# Antibody Fv substitutions against a bacterial ubiquitin Mut7-C domain-containing protein

Target: MRVQVRLHASLRKYLPPDALDDTVVVELKPGATVADAIAALRIPPNHAKIAVVDGKQSDLEAPLEEGQQLSLFPPLAGGC

Starting Fv, with heavy (HC) and light (LC) chains each numbered sequentially: VH: EVQLVESGGGLVQPGGSLRLSCAASGFTISDDYMHWVRQAPGKGLEWVASIDNLKGKTYYADSVKGRFTISADTSKNTAYLQMNSLRAEDTAVYYCARGEDPDIISYWGQGTLVTVSS VL: DIQMTQSPSSLSASVGDRVTITCRASQSSNLLVAWYQQKPGKAPKLLIYSNSIPYSGVPSRFSGSRSGTDFTLTISSLQPEDFATYYCQQSQNGLVTFGQGTKVEIK

A model of the two together, with the target as the first chain:
Amino acid sequence: MRVQVRLHASLRKYLPPDALDDTVVVELKPGATVADAIAALRIPPNHAKIAVVDGKQSDLEAPLEEGQQLSLFPPLAGGC
Amino acid sequence: EVQLVESGGGLVQPGGSLRLSCAASGFTISDDYMHWVRQAPGKGLEWVASIDNLKGKTYYADSVKGRFTISADTSKNTAYLQMNSLRAEDTAVYYCARGEDPDIISYWGQGTLVTVSS
Amino acid sequence: DIQMTQSPSSLSASVGDRVTITCRASQSSNLLVAWYQQKPGKAPKLLIYSNSIPYSGVPSRFSGSRSGTDFTLTISSLQPEDFATYYCQQSQNGLVTFGQGTKVEIK
């Protein structure tokens, strides 16, 4: 399945150099989770703490579906 | 902690120029968006300009294109707004702000007043 | 070009009231909307980002939601320190747009 992943803030360092609109399409196995998408982008697990799927906050263990838009954020505002 | 300190505001005549500075501490501006947002007395917030320091790209409101230039010096951790050909309608408090991206403006400075008057 | 129409422009409310402020986008899209609080003479403060995620340290009485093109900030039980002006904000193609603001006043 294919998921569009937008990386926000410091996570933009993990984008391919030619990514448009800070977005990359990730190909995943059916039933893959947000955490699987993070791993596929080679983002360290402690760097991506907040996920928004189709405009709604999501757990990192939540399954993804074909064609969804995933936004990933690092810890924000001095959080640990 | 994150701090943003604006400076360079003041009184200037129409057609004049002014340069605003925003000194950042508590984070490194090289990977972030920096924004200038203004507020005329008694009015709402108006976005002015942004710089995407990671990609080196700048964005401007139509009302300031060709007159204002946003820039950053990452070695000084400072953003700037060069304002040329100033008009009375540019009178406002100018806020410097940090954003993790354009959808999130997480921290704001105290603002600096720019008054454009004869 | 997405317009954000914020309503109401002002409201009067009492301590303890539930307050709802709406921003309507002119087009259907997957916008990520933020909400800001501003007190007189102070810089704005971020309350809610990405439609519904509270910023660090924001009281739980503040919540955000989306229904279609309507984005809503709700204060579940108004407190004396909540009398302020509230703004919504979005971006498109690097261009930032604020709503016109909603002034919340004591009744």
């Amino acid at each position: 399945m294919r998921v569009q992943v937008r990386l926000h803030a410091s996570l933009r360092k993990y984008l391919p150099p030619d990514a448009l609109d800070d977005t990359v399409v990730v190909e995943l196995k059916p039933g893959a989770t947000v955490a699987d998408a993070i791993a596929a982008l080679r983002i360290p697990p402690n760097h991506a703490k907040i996920a928004v799927v189709d405009g709604k906050q999501s757990d990192l263990e939540a399954p993804l579906e074909e064609g969804q838009q995933l936004s990933l954020f690092p810890p924000l505002a001095g959080g640990c | 902690e994150v701090q943003l300190v604006e400076s360079g505001g003041g009184l200037v005549q129409p057609g004049g120029s002014l340069r605003l500075s925003c000194a950042a501490s508590g984070f490194t501006i090289s990977d972030d968006y920096m924004h200038w947002v203004r507020q005329a007395p008694g009015k709402g917030l108006e976005w002015v300009a942004s710089i995407d320091n990671l990609k080196g790209k700048t964005y401007y409101a139509d009302s300031v294109k060709g007159r204002f230039t946003i820039s950053a010096d990452t070695s000084k951790n400072t953003a700037y707004l060069q304002m040329n050909s100033l008009r009375a309608e540019d009178t406002a408090v100018y806020y410097c702000a940090r954003g993790e991206d354009p959808d999130i403006i997480s921290y704001w400075g105290q603002g600096t007043l720019v008054t454009v008057s004869s | 070009d997405i317009q954000m129409t914020q309503s109401p422009s002002s409201l009067s409310a009492s301590v303890g009231d539930r307050v709802t402020i709406t921003c309507r986008a002119s087009q259907s899209s997957n916008l990520l909307v933020a909400w800001y609080q501003q007190k007189p003479g102070k810089a704005p403060k971020l309350l809610i980002y990405s439609n519904s995620i509270p910023y660090s340290g924001v009281p739980s009485r503040f919540s955000g939601s989306r229904s279609g093109t309507d984005f809503t900030l709700t204060i579940s039980s108004l407190q004396p320190e909540d009398f302020a002006t509230y703004y919504c904000q979005q971006s498109q193609n690097g261009l930032v747009t604020f709503g016109q603001g909603t002034k919340v006043e004591i009744k």

All structures and binding outcomes here are computational predictions, and none comes from an assay.

## LC N30R

What LC N30R does, basically, is leave predicted binding as it was. In CDR-L1, Asn30 hydrogen-bonds to target Gln69, whereas the longer arginine lies against Gln69 and bonds to the target's Gly67 backbone. The trade looks even, and the starting Fv remains the baseline.

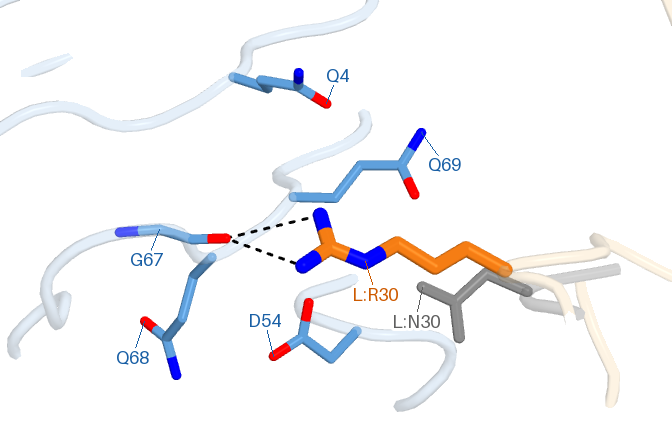
LC N30R near target Gly67 and Gln69, with the old side chain gray, the new one orange and target residues blue. Each close-up shows one of several predicted models, with close polar atoms joined by dashes; the text goes by what most predictions agree on, which may be fewer bonds.

## HC G56S

Incorporating HC G56S is not expected to alter affinity. Neither residue at this CDR-H2 position keeps contact with the target. Elsewhere, HC Tyr107 gains a hydrogen bond to the target's Gly78 backbone, without evident benefit.

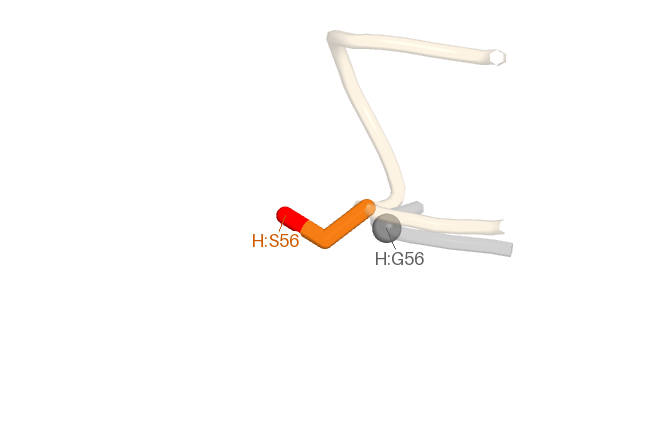
HC G56S, with no target residue close enough to draw.

## HC D31N

If HC D31N is tested, it should come out level with the baseline. In CDR-H1, Asp31 forms a salt bridge with Lys13 on a target helix. Neutral asparagine gives that up but keeps the backbone hydrogen bond to target Arg12, suggesting the bridge is worth little.

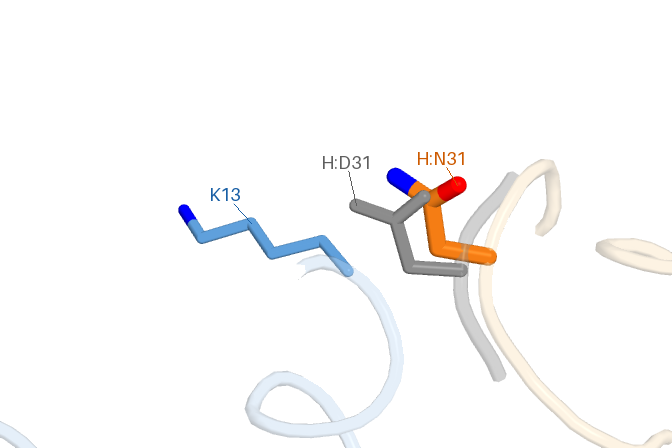
HC D31N beside target Lys13.

## LC S29F

LC S29F basically leaves modelled binding unchanged. Neither side chain engages the target from this part of CDR-L1. The backbone hydrogen bond between HC Glu100 and target Ala9 disappears, as it also does with HC D31N, at no apparent cost.

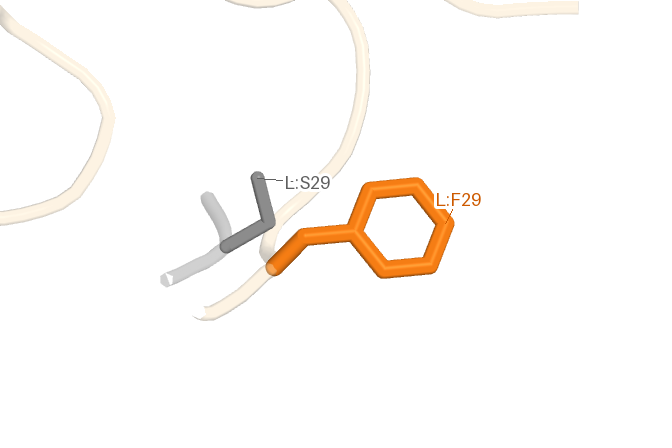
LC S29F, with no target residue in drawing range.

## HC D31E

Incorporating HC D31E should not alter predicted affinity. Glutamate keeps the charge and the backbone bond to target Arg12, yet loses target Lys13, so that salt bridge again looks dispensable. None of the substitutions so far is retained.

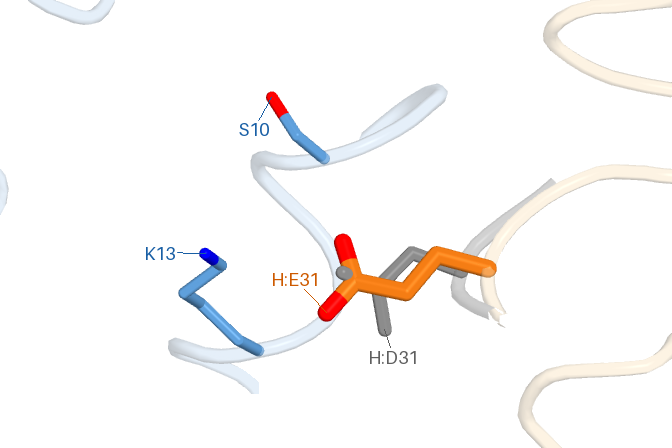
HC D31E near target Ser10 and Lys13.

## LC Y49W

If tested, LC Y49W is predicted to come out ahead of the baseline. Tyr49, a framework residue next to CDR-L2, rests on target Leu76. Tryptophan keeps that contact and extends to Ile50 and Phe73 on the target's strands, so the larger ring probably buries more of this hydrophobic patch. LC Tyr55 also meets target Gly78, while HC Asp31 loses its backbone bond to target Arg12. This variant becomes the baseline.

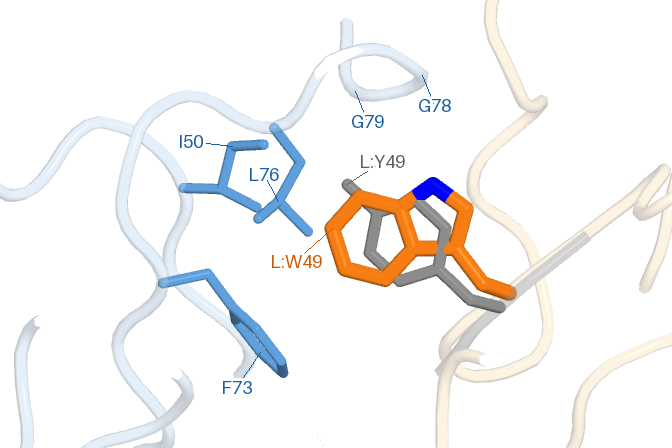
LC Y49W among target Ile50, Phe73, Leu76, Gly78 and Gly79.

## LC N93R

What LC N93R does is boost predicted binding. Asn93 in CDR-L3 has no lasting partner, but arginine reaches Asp21 in a target loop and forms a salt bridge. The likely benefit is a new charge pair that costs no existing contact. Arg93 joins Trp49 in the baseline.

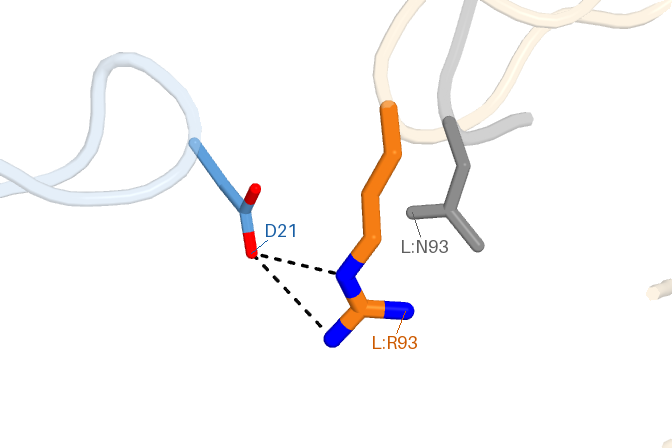
LC N93R beside target Asp21.

## LC S56H

Incorporating LC S56H is predicted to leave affinity unaltered. In CDR-L2, serine makes no steady contact, while histidine settles against Gly79 in the target's C-terminal tail. That alone seems too little to matter, and the baseline keeps serine.

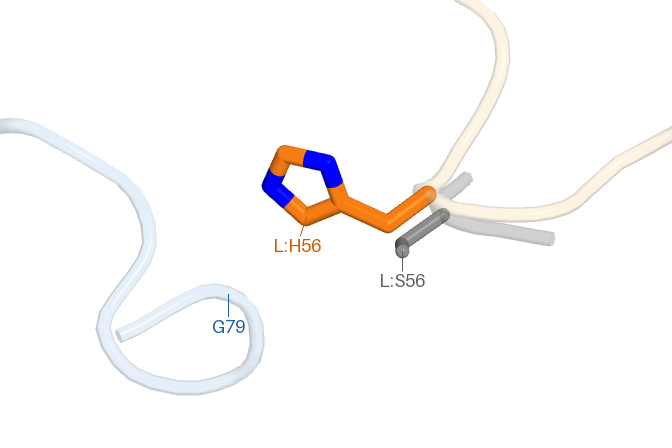
LC S56H beside target Gly79.

## HC Y33F/D101N/I104L and LC S50A

Tested together, HC Y33F/D101N/I104L and LC S50A should finish level with the baseline. In the baseline, HC Tyr33 both touches and hydrogen-bonds to target Arg12, and phenylalanine keeps only the packing. HC Asn101 preserves aspartate's hydrogen bond to target His8. HC Leu104 gives up target Phe73 and only grazes Leu76, while LC position 50 stays marginal.

These conservative changes seem tolerated as a set, though gains and losses could be cancelling. The baseline stands.

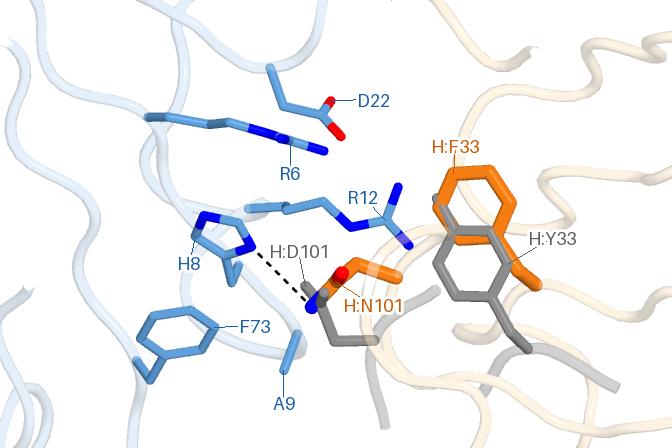
HC D101N and Y33F with target Arg6, His8, Ala9, Arg12, Asp22 and Phe73.

## LC L32H

What LC L32H does, in the model, is reduce binding. Leu32 in CDR-L1 only brushes the target's strands, whereas histidine presses against Val52 and Phe73 and hydrogen-bonds to Ser71. These closer contacts do not explain the decline, although burying a polar ring beside hydrophobic residues may carry a cost. Leucine stays.

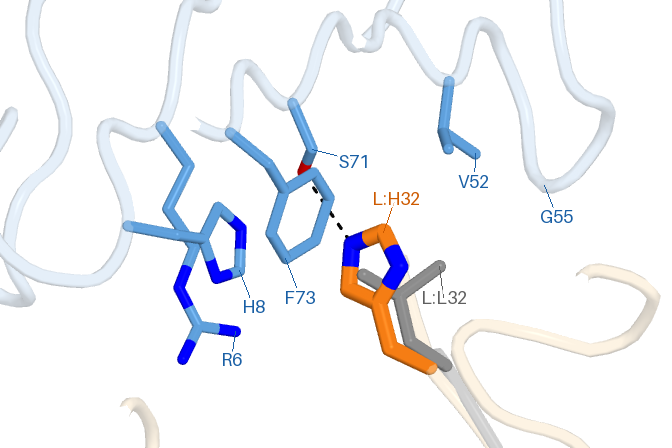
LC L32H facing target His8, Val52, Ser71 and Phe73.

## HC D52P

Incorporating HC D52P is expected to reduce affinity. Asp52 in CDR-H2 forms a salt bridge with target Arg12, which proline cannot replace. HC Leu54 also loses Arg12, and HC Lys55 loses its bridge to target Asp22. Proline may therefore disturb the loop as well as remove a useful charge, and the baseline keeps aspartate.

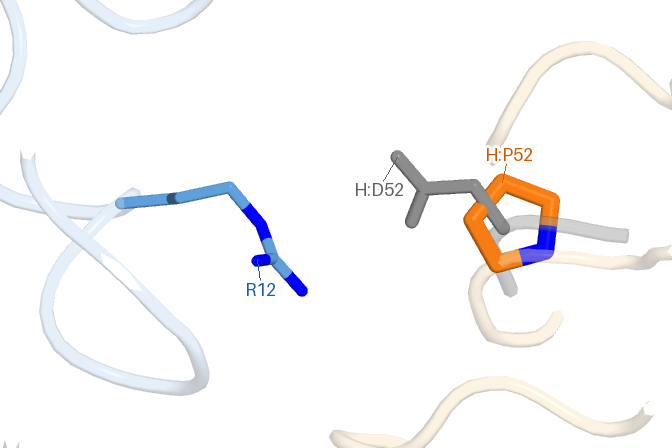
HC D52P near target Arg12.

## HC Y33K

If HC Y33K is tested, it should fall far behind the baseline. Tyrosine's packing and hydrogen bond with target Arg12 give way to a positive charge close to that arginine. Repulsion is a plausible cause, and the substitution is dropped.

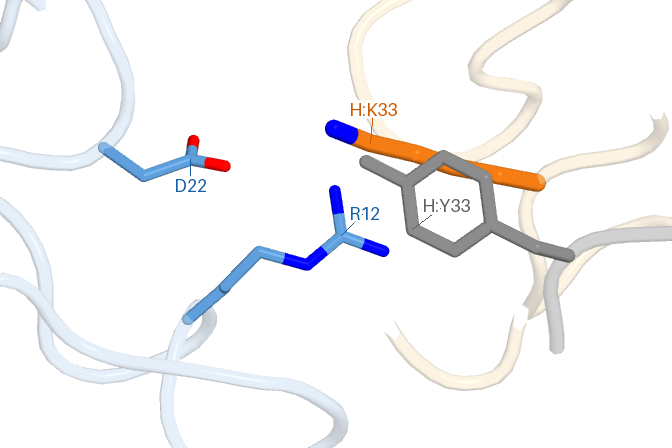
HC Y33K near target Arg12 and Asp22.

## HC L54Y/K55E/P102R and LC S91R

What HC L54Y/K55E/P102R and LC S91R do together is sharply reduce predicted binding. HC Tyr54 still lies against target Arg12, but HC Glu55 turns a salt bridge with target Asp22 into a like-charge encounter. In CDR-H3, Arg102 picks up Asp22 but sits close to target Arg6, which proline only skims. LC position 91 has no partner either way.

The charge conflicts are reasonable suspects, although no single substitution can be blamed. None is kept.

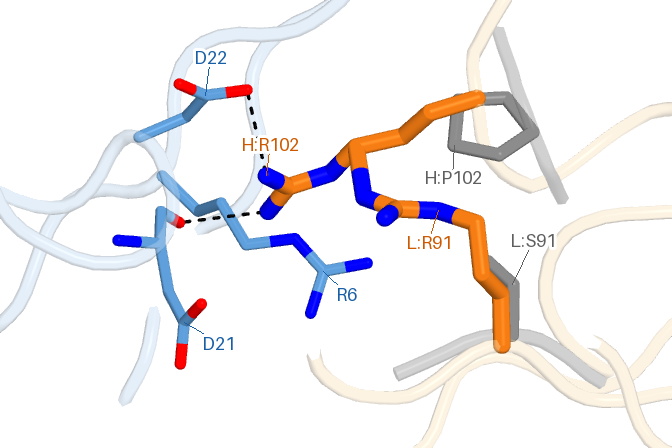
HC P102R and LC S91R with target Arg6, Asp21 and Asp22.

## HC Y33S/I105L and LC Y55L/S56H

Incorporating HC Y33S/I105L and LC Y55L/S56H is predicted to boost affinity greatly. HC Ser33 abandons tyrosine's contacts with target Arg12, and HC position 105 stays off the target. In CDR-L2, Leu55 meets target Cys80 and His56 meets Gly79, where neither predecessor holds a steady contact in the baseline.

CDR-H3 also engages differently: Glu100 now lies against target Ala77, Asp101 against Ala9 and Pro102 against Arg12, while Ile104 leaves Phe73. A smaller residue at HC 33 may make room for this, and the tail contacts may help. The credit belongs to the combination, since only S56H has been tried alone, without effect. The result does suggest that lysine's problem at HC 33 is its charge more than the missing ring. All four substitutions enter the baseline.

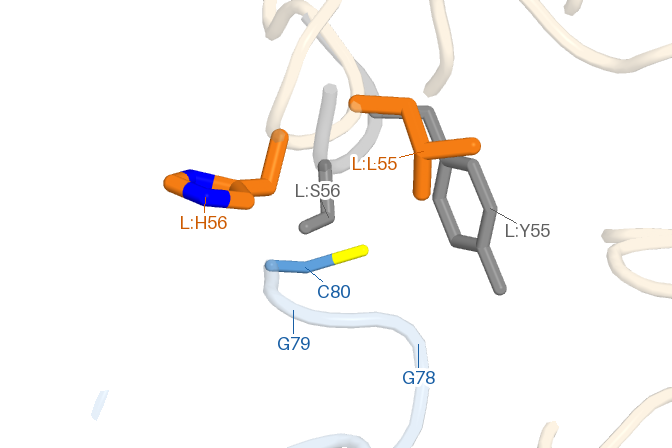
LC Y55L and S56H alongside target Gly78, Gly79 and Cys80.

## HC D31N on the updated baseline

If HC D31N is tested in this background, it should come out level with the baseline. The salt bridge with target Lys13 dwindles to a glancing contact, again without evident penalty. Asp31 stays.

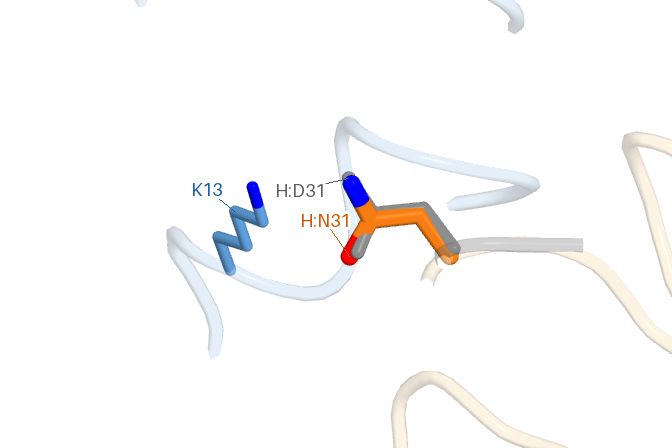
HC D31N next to target Lys13.

## LC N51Y

What LC N51Y does is weaken predicted binding considerably. Asn51 in CDR-L2 hydrogen-bonds to the backbone of Gly55 in a target loop, whereas tyrosine merely leans on it. LC Asn30 also loses target Gln69, and LC Arg93 stops lying against target Asp21. New contacts, including HC Tyr107 with the target's Ala77 backbone, do not compensate. The bulky ring probably shifts the light chain's seating, and asparagine is retained.

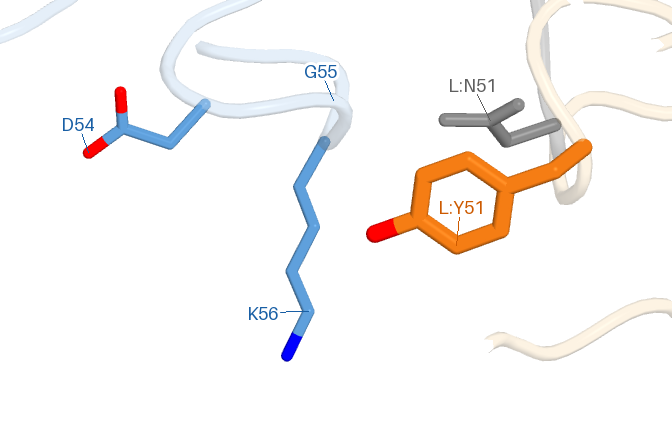
LC N51Y beside target Asp54, Gly55 and Lys56.

## The resulting Fv

The best design carries HC Y33S/I105L and LC Y49W/Y55L/S56H/N93R. It is predicted to bind far better than the starting Fv, with a confidently modelled interface.

Final sequences: VH: EVQLVESGGGLVQPGGSLRLSCAASGFTISDDSMHWVRQAPGKGLEWVASIDNLKGKTYYADSVKGRFTISADTSKNTAYLQMNSLRAEDTAVYYCARGEDPDILSYWGQGTLVTVSS VL: DIQMTQSPSSLSASVGDRVTITCRASQSSNLLVAWYQQKPGKAPKLLIWSNSIPLHGVPSRFSGSRSGTDFTLTISSLQPEDFATYYCQQSQRGLVTFGQGTKVEIK

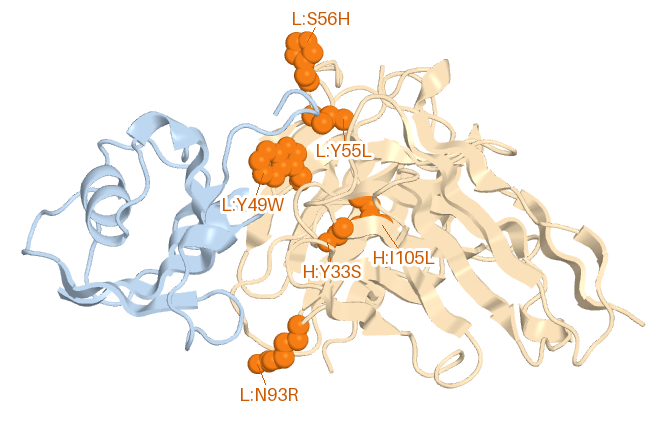
The final complex, with the target pale blue, the Fv pale orange and side chains that differ from the start as orange spheres.

## What this target wants

The predictions favor a large aromatic residue at LC 49, over target Ile50, Phe73 and Leu76, and arginine at LC 93, opposite target Asp21. Each helps as a single substitution. They also favor keeping a compact hydrogen-bonding residue at LC 51 for the target's Gly55 backbone, and aspartate at HC 52 for target Arg12.

HC Ser33 and Leu105 are favored as a set with LC Leu55 and His56, the latter pair lining the target's tail. HC Lys55, Asp101 and Asp103 pair with target Asp22, His8 and Arg6, respectively, though their individual worth is untested. HC 31 tolerates losing its salt bridge.

The models argue against lysine at HC 33, proline at HC 52, histidine at LC 32 and tyrosine at LC 51. More tentatively, they discourage adding negative charge beside target Asp22 or positive charge beside target Arg6.